# Antibody Fv design against a bacterial PemK/MazF toxin

The target is a type II toxin-antitoxin system PemK/MazF family toxin.

Target sequence: MIRGDIYRIAKPPGDDPKKFRYFVVVSRDALIRSKFSTVICAPIYTMHDGLSTQVAVDVEEGLKHHSSIHCDALMSIPKHNLTHYVGHLPPEKMQSLNRALANALDIYADELKGS

Starting Fv, numbered sequentially along each chain: VH: EVQLQESGPSLVKPSQTLSLTCSVTGDSVSSNGWSWIRKFPGNKLEYMGYIDKKGTTGYHPSLKSRISITRDTSKNQYYLQLNSVTTEDTATYYCASYDFEVWGAGTTVTVSS VL: DIVLTQSPATLSVTPGDSVSLSCRASQSVEVYLHWYQQKSHESPRLLIKYLIHILSGIPSRFSGSGSGTDFTLSINSVETEDFGMYFCQQVYSLPYTFGGGTKLEIK

In silico complex, binder last:
């Protein structure tokens, strides 16, 4: 498991059995490598709202449909649920993801510089 | 099941153009990205370039002035053209999928007088 | 261009030995490193994508580790079918580049 990995999780029984929930791992590497039981993920949906907090992904990243990473909807997911690896973000998408995460959390580069 | 097969001449004279074809079966050439890689004598591998789903190409900087990668969706093929070859272009040429999971068997091309 | 340096150039082992093959990058490639096996008269075979992800059909005795500039392919208990050439490849930035290879041979 590496930051930028995409996993799928099957939806509960009673839902369409071919439908999956998709997530990208966004936690720092030290947490991912630790024995901590969960990681922070951003969900991936087929909806596109054009927001700066959303990052486009598709088949090159292991998805079946044109989708987006929704950084406004971060969640904590148990590591043991993230078992079906589907892909990894390329370097350009990782940069877009980092910007989208900062925007979603209202973090600016000048705040890190003390302005 | 995606399969790739290279075809073309095994011998090309210096200063001529090397033209290779990669035939794609089990997938549409327009639904994926594709690459050309070559292996020189002495086991050195070189990534030559790619063509993506949109038809956008990218080339190794050392080859940029003389390489062309194109595709033909009606024949389900993509192509390598390498102009002005020298003996240093003698290699085994491979086609491969963009994700490098599927490779052709390779075709050996000798550049000699 | 990002240069990948593989060491050793040749590694002679007895079946059953565990081995580690090194790949070092001239600059950070983060996790964007692949490993290949190539046997005589065959095309390259992708073993591991993005540092750690072993492809379907690849034996679990293969594993990848490292990050940034220093990478290792490990083979626990080498089998006779494992002898051949091994290459690393960076897919961090164009042009993608390969290492010079390590030959794994029977002692």
């Amino acid at each position: 498991m590496i930051r930028g990995d995409i996993y799928r999780i099957a939806k509960p029984p009673g839902d369409d059995p071919k439908k999956f929930r998709y997530f990208v791992v966004v936690s720092r590497d030290a947490l991912i490598r630790s024995k901590f039981s969960t990681v922070i993920c951003a969900p991936i949906y087929t909806m596109h709202d054009g927001l700066s907090t959303q990052v486009a992904v598709d088949v090159e990243e292991g998805l079946k449909h044109h989708s987006s990473i929704h950084c406004d909807a971060l969640m904590s997911i148990p590591k043991h649920n993230l078992t079906h690896y589907v892909g990894h973000l390329p370097p350009e998408k990782m940069q877009s993801l980092n910007r989208a995460l900062a925007n979603a959390l209202d973090i600016y580069a000048d705040e890190l510089k003390g302005s | 099941e995606v399969q790739l097969q290279e075809s073309g001449p095994s011998l090309v004279k210096p200063s001529q153009t090397l033209s290779l074809t990669c035939s794609v079966t089990g997938d549409s050439v327009s639904s994926n990205g594709w690459s050309w890689i070559r292996k020189f004598p002495g086991n050195k591998l070189e990534y030559m370039g790619y063509i993506d789903k949109k038809g956008t190409t990218g080339y190794h900087p050392s080859l940029k002035s003389r390489i062309s990668i194109t595709r033909d969706t009606s024949k389900n093929q993509y192509y390598l053209q390498l102009n002005s070859v020298t003996t240093e272009d003698t290699a085994t040429y491979y086609c491969a999928s963009y994700d490098f999971e599927v490779w052709g068997a390779g075709t050996t091309v000798t550049v000699s007088s | 261009d990002i240069v990948l340096t593989q060491s050793p150039a040749t590694l002679s082992v007895t079946p059953g030995d565990s081995v580690s093959l090194s790949c070092r990058a001239s600059q950070s490639v983060e996790v964007y490193l692949h490993w290949y096996q190539q046997k005589s008269h065959e095309s390259p075979r992708l073993l591991i994508k993005y540092l750690i992800h072993i492809l379907s059909g690849i034996p679990s005795r293969f594993s990848g580790s490292g990050s940034g500039t220093d990478f290792t392919l490990s083979i626990n208990s080498v089998e006779t079918e494992d002898f051949g050439m091994y290459f690393c490849q960076q897919v961090y930035s164009l042009p993608y580049t390969f290492g010079g290879g390590t030959k794994l041979e029977i002692k």

All structures and changes in binding described here are computational predictions, and none has been checked by measurement.

## The VL loops and VH CDR2

Trial 1 makes VL V31L/Y32W. VL Val31 rests against target Ile2, while VL Tyr32 packs on target His88, Pro90 and Pro91 and hydrogen bonds to the backbone of target Leu89. The variant is far inferior to its parent, the starting design, by the score. It cannot be placed reliably on the target. Both side chains grow and the tyrosine hydroxyl disappears, so crowding or the missing bond could be responsible.

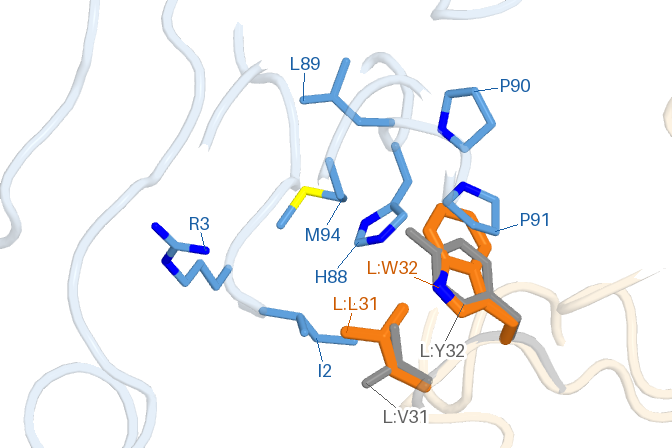
VL V31L/Y32W overlaid on the parent's pose near target Ile2 and His88 to Pro91, with old side chains gray, new ones orange and target residues blue. Only one of the repeated predictions is pictured each time, with dashes for its possible hydrogen bonds; a bond that most other predictions lack is treated as absent in the text.

Trial 2 combines VH K53R with VL L51V. VH Lys53 only grazes target Asp58, and VL Leu51 has no lasting contact. By the score this pair is superior, and it becomes the parent. VH Arg53 forms salt bridges with target Asp58 and Glu60 and packs on Val59 and Glu60, while VL Val51 stays out of contact. Arginine's broad guanidinium group can engage two carboxylates, which is the likely explanation, although neither mutation is tested alone.

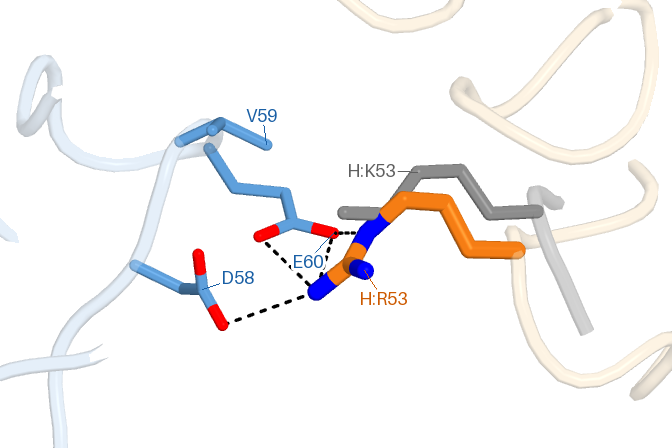
VH K53R beside target Asp58, Val59 and Glu60.

Trial 3 is VL H53M, replacing a histidine that hydrogen bonds to target Asp5 and lies against Asp5 and Tyr85. The score rates it far inferior to the parent. No dependable binding pose emerges. Methionine is hydrophobic and cannot donate a hydrogen bond to a carboxylate, which suggests that this site needs histidine's polar ring.

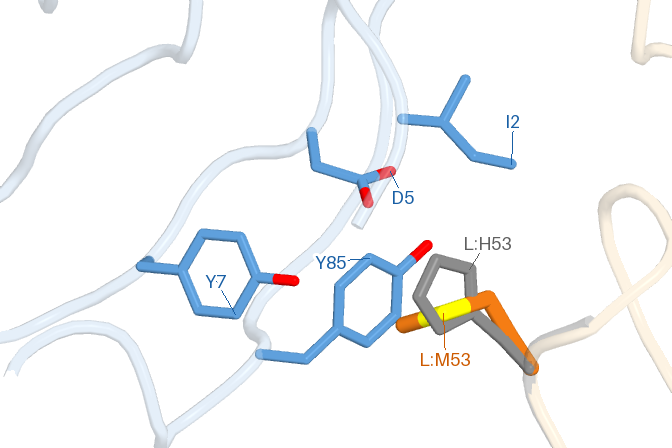
VL H53M overlaid on the parent's pose, with target Ile2, Asp5, Tyr7 and Tyr85.

Trial 4, VL Y32D/Y92G, changes two tyrosines: VL Tyr32 on the target's His88 to Pro91 stretch, and VL Tyr92 on target Pro91. The result is far inferior by the score, and its position on the target is uncertain. Aromatic rings pack well against proline, and neither aspartate nor glycine offers a comparable surface.

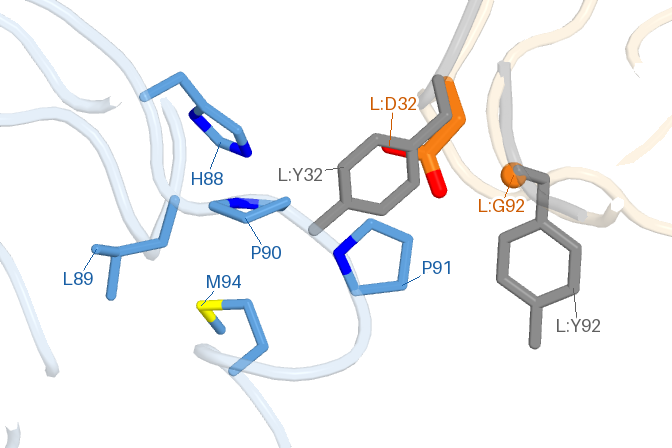
VL Y32D/Y92G overlaid on the parent's pose, with target His88 to Pro91 and Met94.

Trial 5 makes VL Y32F/I52V. VL Tyr32 supplies the bond to target Leu89, and VL Ile52 covers target Met1 and Ile2. These conservative mutations prove far inferior by the score. The model finds no convincing complex. Only a hydroxyl and a methyl group are removed, so the fit seems sensitive to fine detail in at least one place.

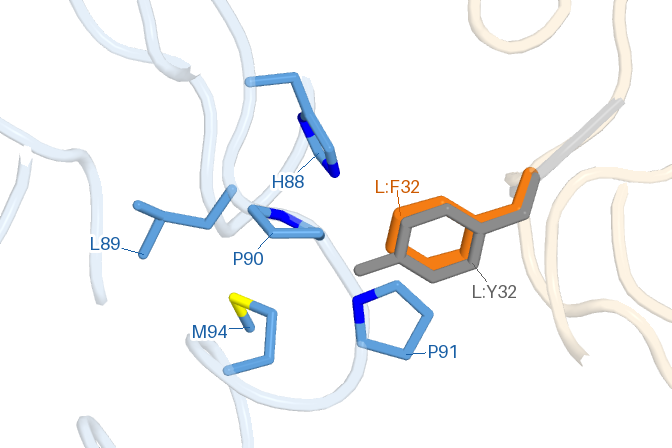
VL Y32F overlaid on the parent's pose, with target His88 to Pro91 and Met94.

## The VH loops and the VL CDR2 region

Trial 6 tests VH D99N in CDR3, where the aspartate makes no consistent target contact. The variant is superior by the score and is carried forward. VH Asn99 makes none either, so contacts do not explain the gain. Removing a negative charge might suit the target's acidic patch or alter the loop's shape.

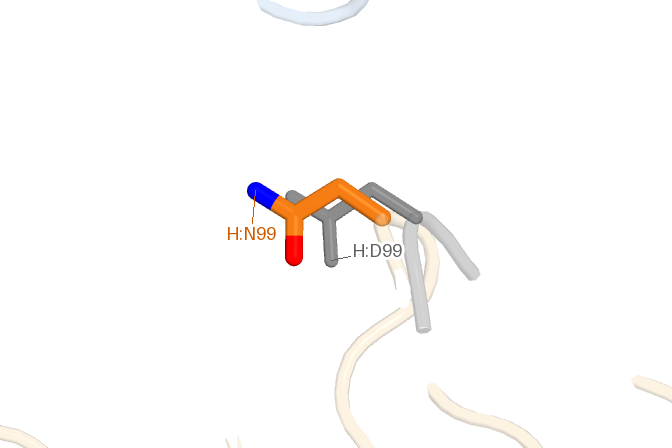
VH D99N, with no target residue near enough to be drawn.

Trial 7 pairs VH D52E with VL K49P, a framework mutation. Neither original residue steadily touches the target. The score finds the pair superior, making it the new parent. VH Glu52 now packs on target Glu60, despite their like charges, and VL Pro49 remains out of contact. VH Arg53 trades its salt bridge to target Glu60 for a backbone hydrogen bond with that residue and gains packing on Asp58. The closer fit may outweigh the repulsion, but an indirect effect of the proline is also possible.

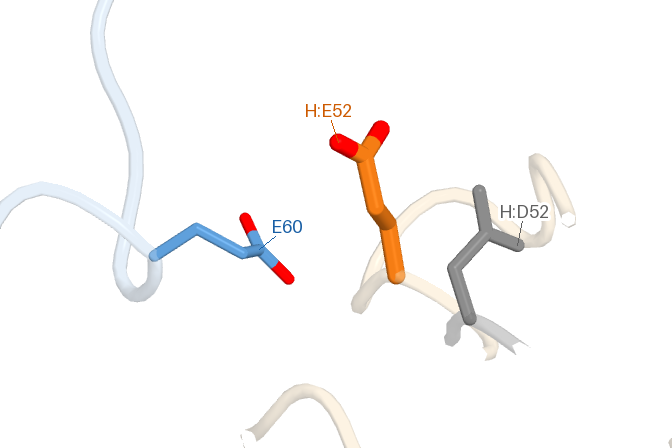
VH D52E beside target Glu60.

Trial 8 introduces VH R53H and VL I52R. VH Arg53 holds target Asp58 by a salt bridge and also contacts Val59 and Glu60, while VL Ile52 sits on target Met1 and Ile2. This combination is far inferior by the score. VH His53 hydrogen bonds to both acidic residues but forms no salt bridge. VL Arg52 keeps target Ile2 and pairs with Asp29, yet leaves Met1, and VL His53 stops packing on target Asp5. The new polar contacts apparently do not repay these losses.

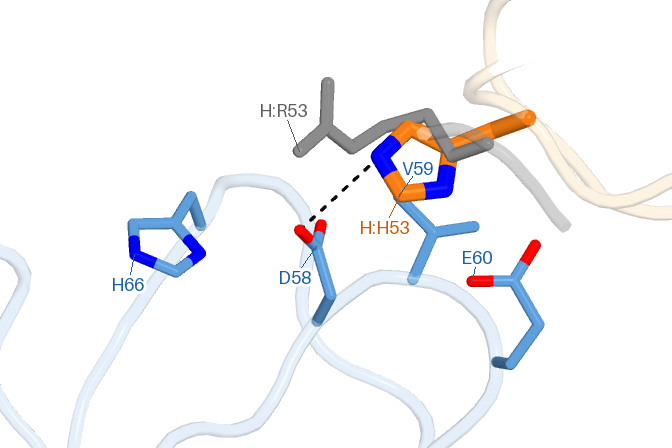
VH R53H with target Asp58, Val59, Glu60 and His66.

Trial 9 joins VH R53L, at the arginine paired with target Asp58, to VL Y50G, at a tyrosine lying on target His88. By the score, the variant is far inferior. VH Leu53 retains the packing and backbone bond but cannot form the salt bridge. VL Gly50 leaves target His88 and merely brushes Ile2. Packing also disappears between VH Glu52 and target Glu60, VL Ile52 and target Met1, and VL His53 and target Asp5, suggesting that both sides of the interface loosen.

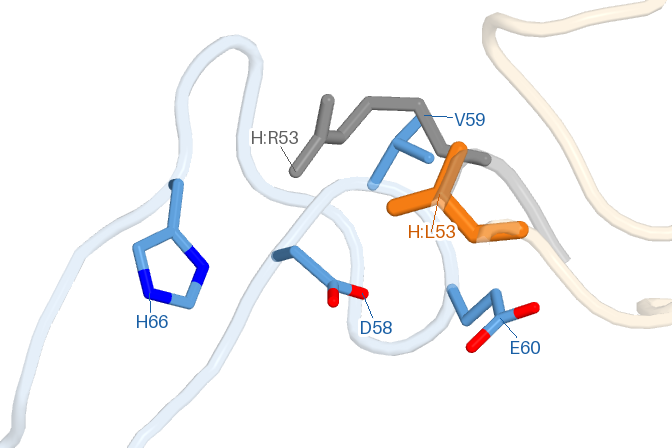
VH R53L with target Asp58, Val59, Glu60 and His66.

Trial 10 makes VH E52N/R53H, changing the residue against target Glu60 and the arginine spanning target Asp58 to Glu60. It is inferior to the parent by the score. VH Asn52 hardly reaches target Glu60, and VH His53 again offers hydrogen bonds in place of the salt bridge. Relieving the like-charge contact seems insufficient to offset the lost packing and ion pair. The drop is smaller than in trial 8, hinting that VL I52R contributes there.

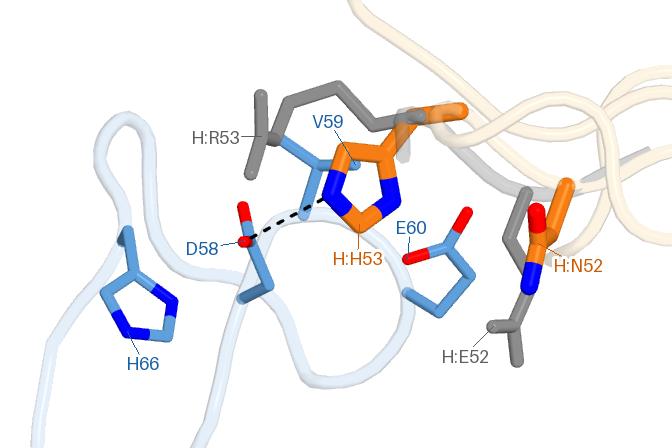
VH E52N/R53H with target Asp58, Val59, Glu60 and His66.

## VL position 32 and accompanying mutations

Trial 11 tests VL Y32F alone, at the tyrosine that packs on target His88, Pro90 and Pro91 and bonds to Leu89. The score judges it far inferior. VL Phe32 keeps all three packing partners and loses only the hydrogen bond to the target backbone. This strongly suggests that the hydroxyl matters, and its loss could be enough to explain trial 5.

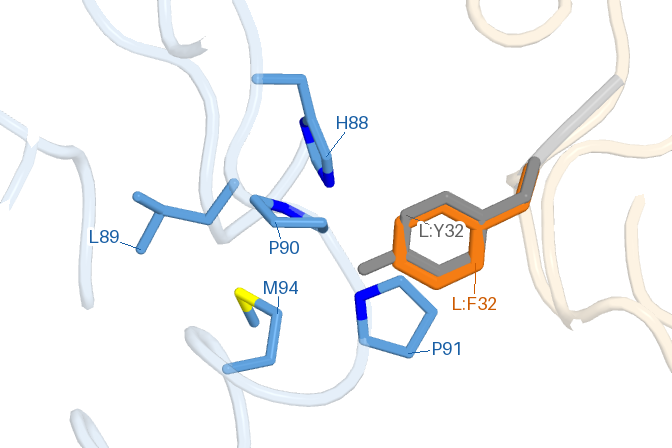
VL Y32F with target His88 to Pro91 and Met94.

Trial 12, VL Y32F/I52F, removes the same hydroxyl and enlarges the residue covering target Met1 and Ile2. It too is far inferior by the score, with no trustworthy pose. Since VL Y32F alone still docks, the added ring may fit poorly at the target's N-terminus.

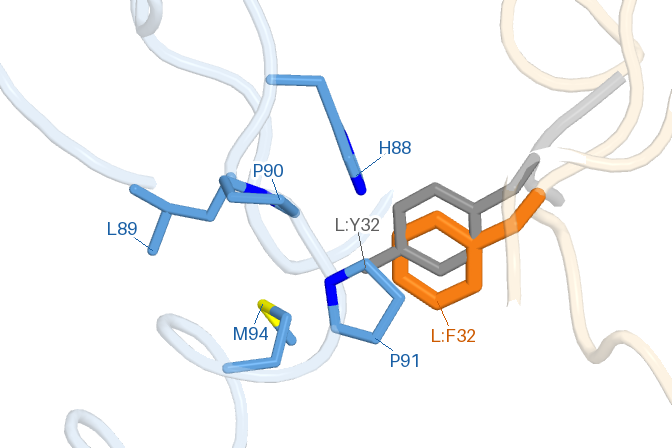
VL Y32F with target His88 to Pro91 and Met94.

Trial 13 makes VL Y32R/V91Y, replacing the tyrosine bonded to target Leu89 and a valine that skims target Pro91. The pair comes out far inferior by the score. VL Arg32 preserves the backbone bond and proline packing but loses target His88. VL Tyr91 finds no steady partner, and VL Tyr92 no longer packs on target Pro91. The hydrogen bond seems insufficient without the surrounding aromatic packing, though either mutation could disturb that fit.

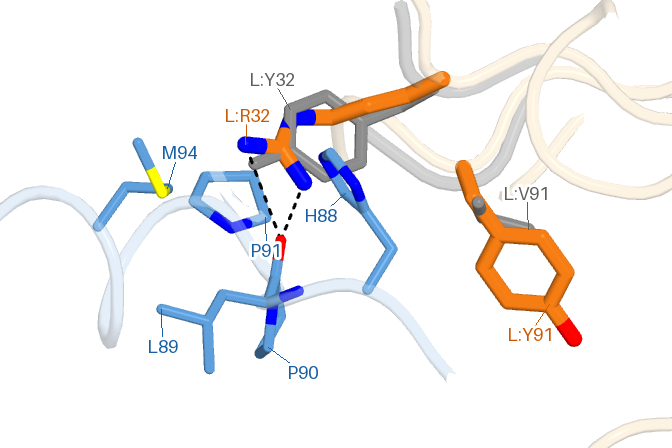
VL Y32R/V91Y with target His88 to Pro91 and Met94.

Trial 14 combines VH R53N, at the salt bridge to target Asp58, with VL Y32G, at the contact with target His88 to Pro91. By the score it is far inferior. VH Asn53 makes a neutral hydrogen bond to target Asp58 and keeps the Val59 and Glu60 contacts, while VL Gly32 has no stable contact. VL Ile52 also leaves target Met1, and VL His53 loses its packing on target Asp5. Weakening two anchors probably unsettles their neighbors.

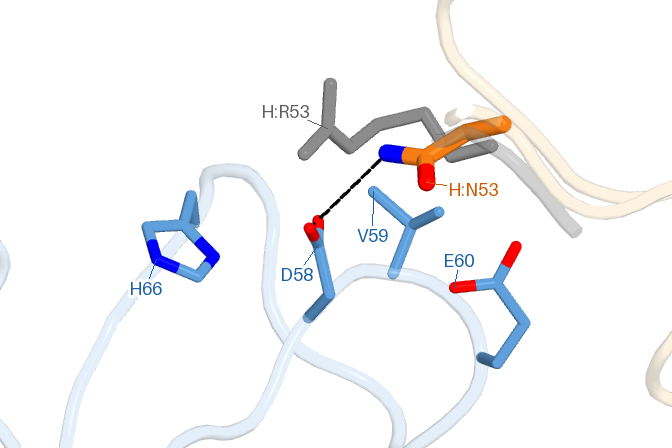
VH R53N with target Asp58, Val59, Glu60 and His66.

## The CDR1 loops and VH CDR3

Trial 15 is VH G33E/Y98I. VH Gly33 lightly touches target Val59 and Glu60, and VH Tyr98 packs on target Glu60. The score places the variant far inferior to the parent, and its docking is unreliable. Glutamate likely adds bulk and negative charge beside an acidic patch, while isoleucine removes a broad packing face. The two effects cannot be separated.

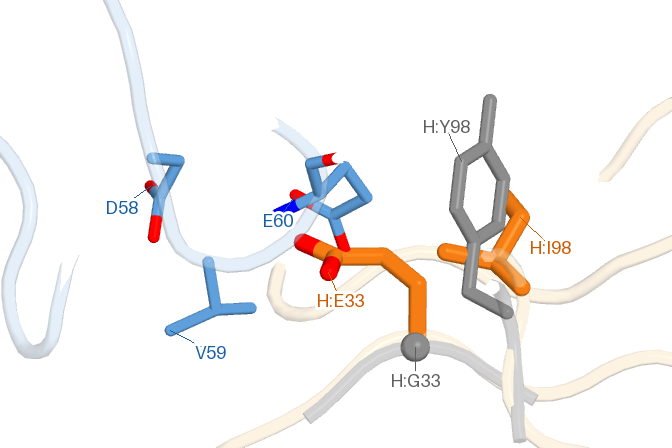
VH G33E/Y98I overlaid on the parent's pose, with target Asp58, Val59 and Glu60.

Trial 16 makes VL V31P, at the valine resting on target Ile2. It is about equal by the score, and the parent is retained. VL Pro31 keeps target Ile2 and adds packing on His88. Another compact nonpolar residue appears to serve as well, with no clear benefit from the extra contact.

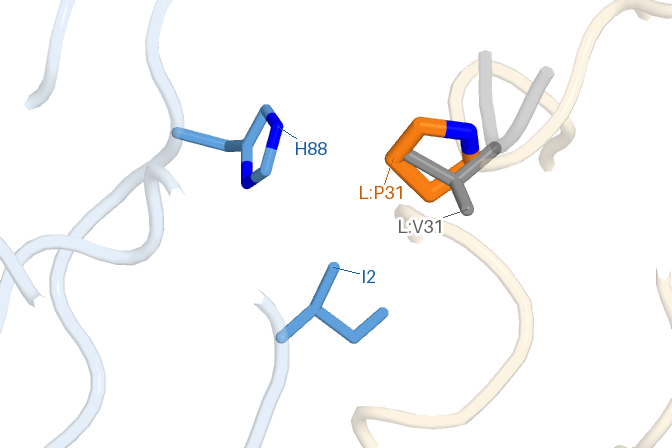
VL V31P with target Ile2 and His88.

## The design and the target's preferences

The best design is that of trial 7, carrying VH D52E/K53R/D99N and VL K49P/L51V. It is far superior to the start by the score, and its interface is predicted with confidence.

Final Fv: VH: EVQLQESGPSLVKPSQTLSLTCSVTGDSVSSNGWSWIRKFPGNKLEYMGYIERKGTTGYHPSLKSRISITRDTSKNQYYLQLNSVTTEDTATYYCASYNFEVWGAGTTVTVSS VL: DIVLTQSPATLSVTPGDSVSLSCRASQSVEVYLHWYQQKSHESPRLLIPYVIHILSGIPSRFSGSGSGTDFTLSINSVETEDFGMYFCQQVYSLPYTFGGGTKLEIK

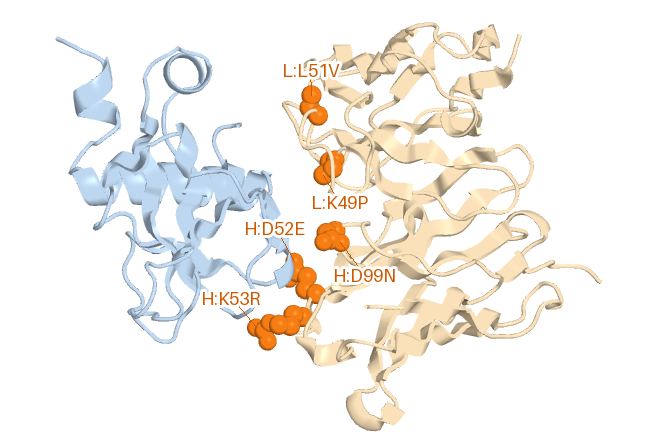
The final complex, with the target pale blue, the Fv pale orange and side chains that differ from the start as orange spheres.

The predictions favor a binder that holds three patches together. At target His88 to Pro91, they favor tyrosine at VL 32, supplying both a ring and a hydrogen bond to the Leu89 backbone. VL Tyr50 and Tyr92 add packing, though each is changed only alongside another mutation. Near the target's N-terminus, they favor VL His53 against Asp5 and Tyr85, VL Ile52 over Met1 and Ile2, and valine or proline at VL 31. At target Asp58 to Glu60, they favor arginine at VH 53, flanked by VH Glu52 and Tyr98, with neutral asparagine at VH 99 out of direct contact.

The predictions argue most clearly against removing the VL Tyr32 hydroxyl or exchanging VL His53 for methionine. Paired mutations also caution against losing the VH Arg53 salt bridge, trimming contact tyrosines, or placing an acidic side chain at VH 33.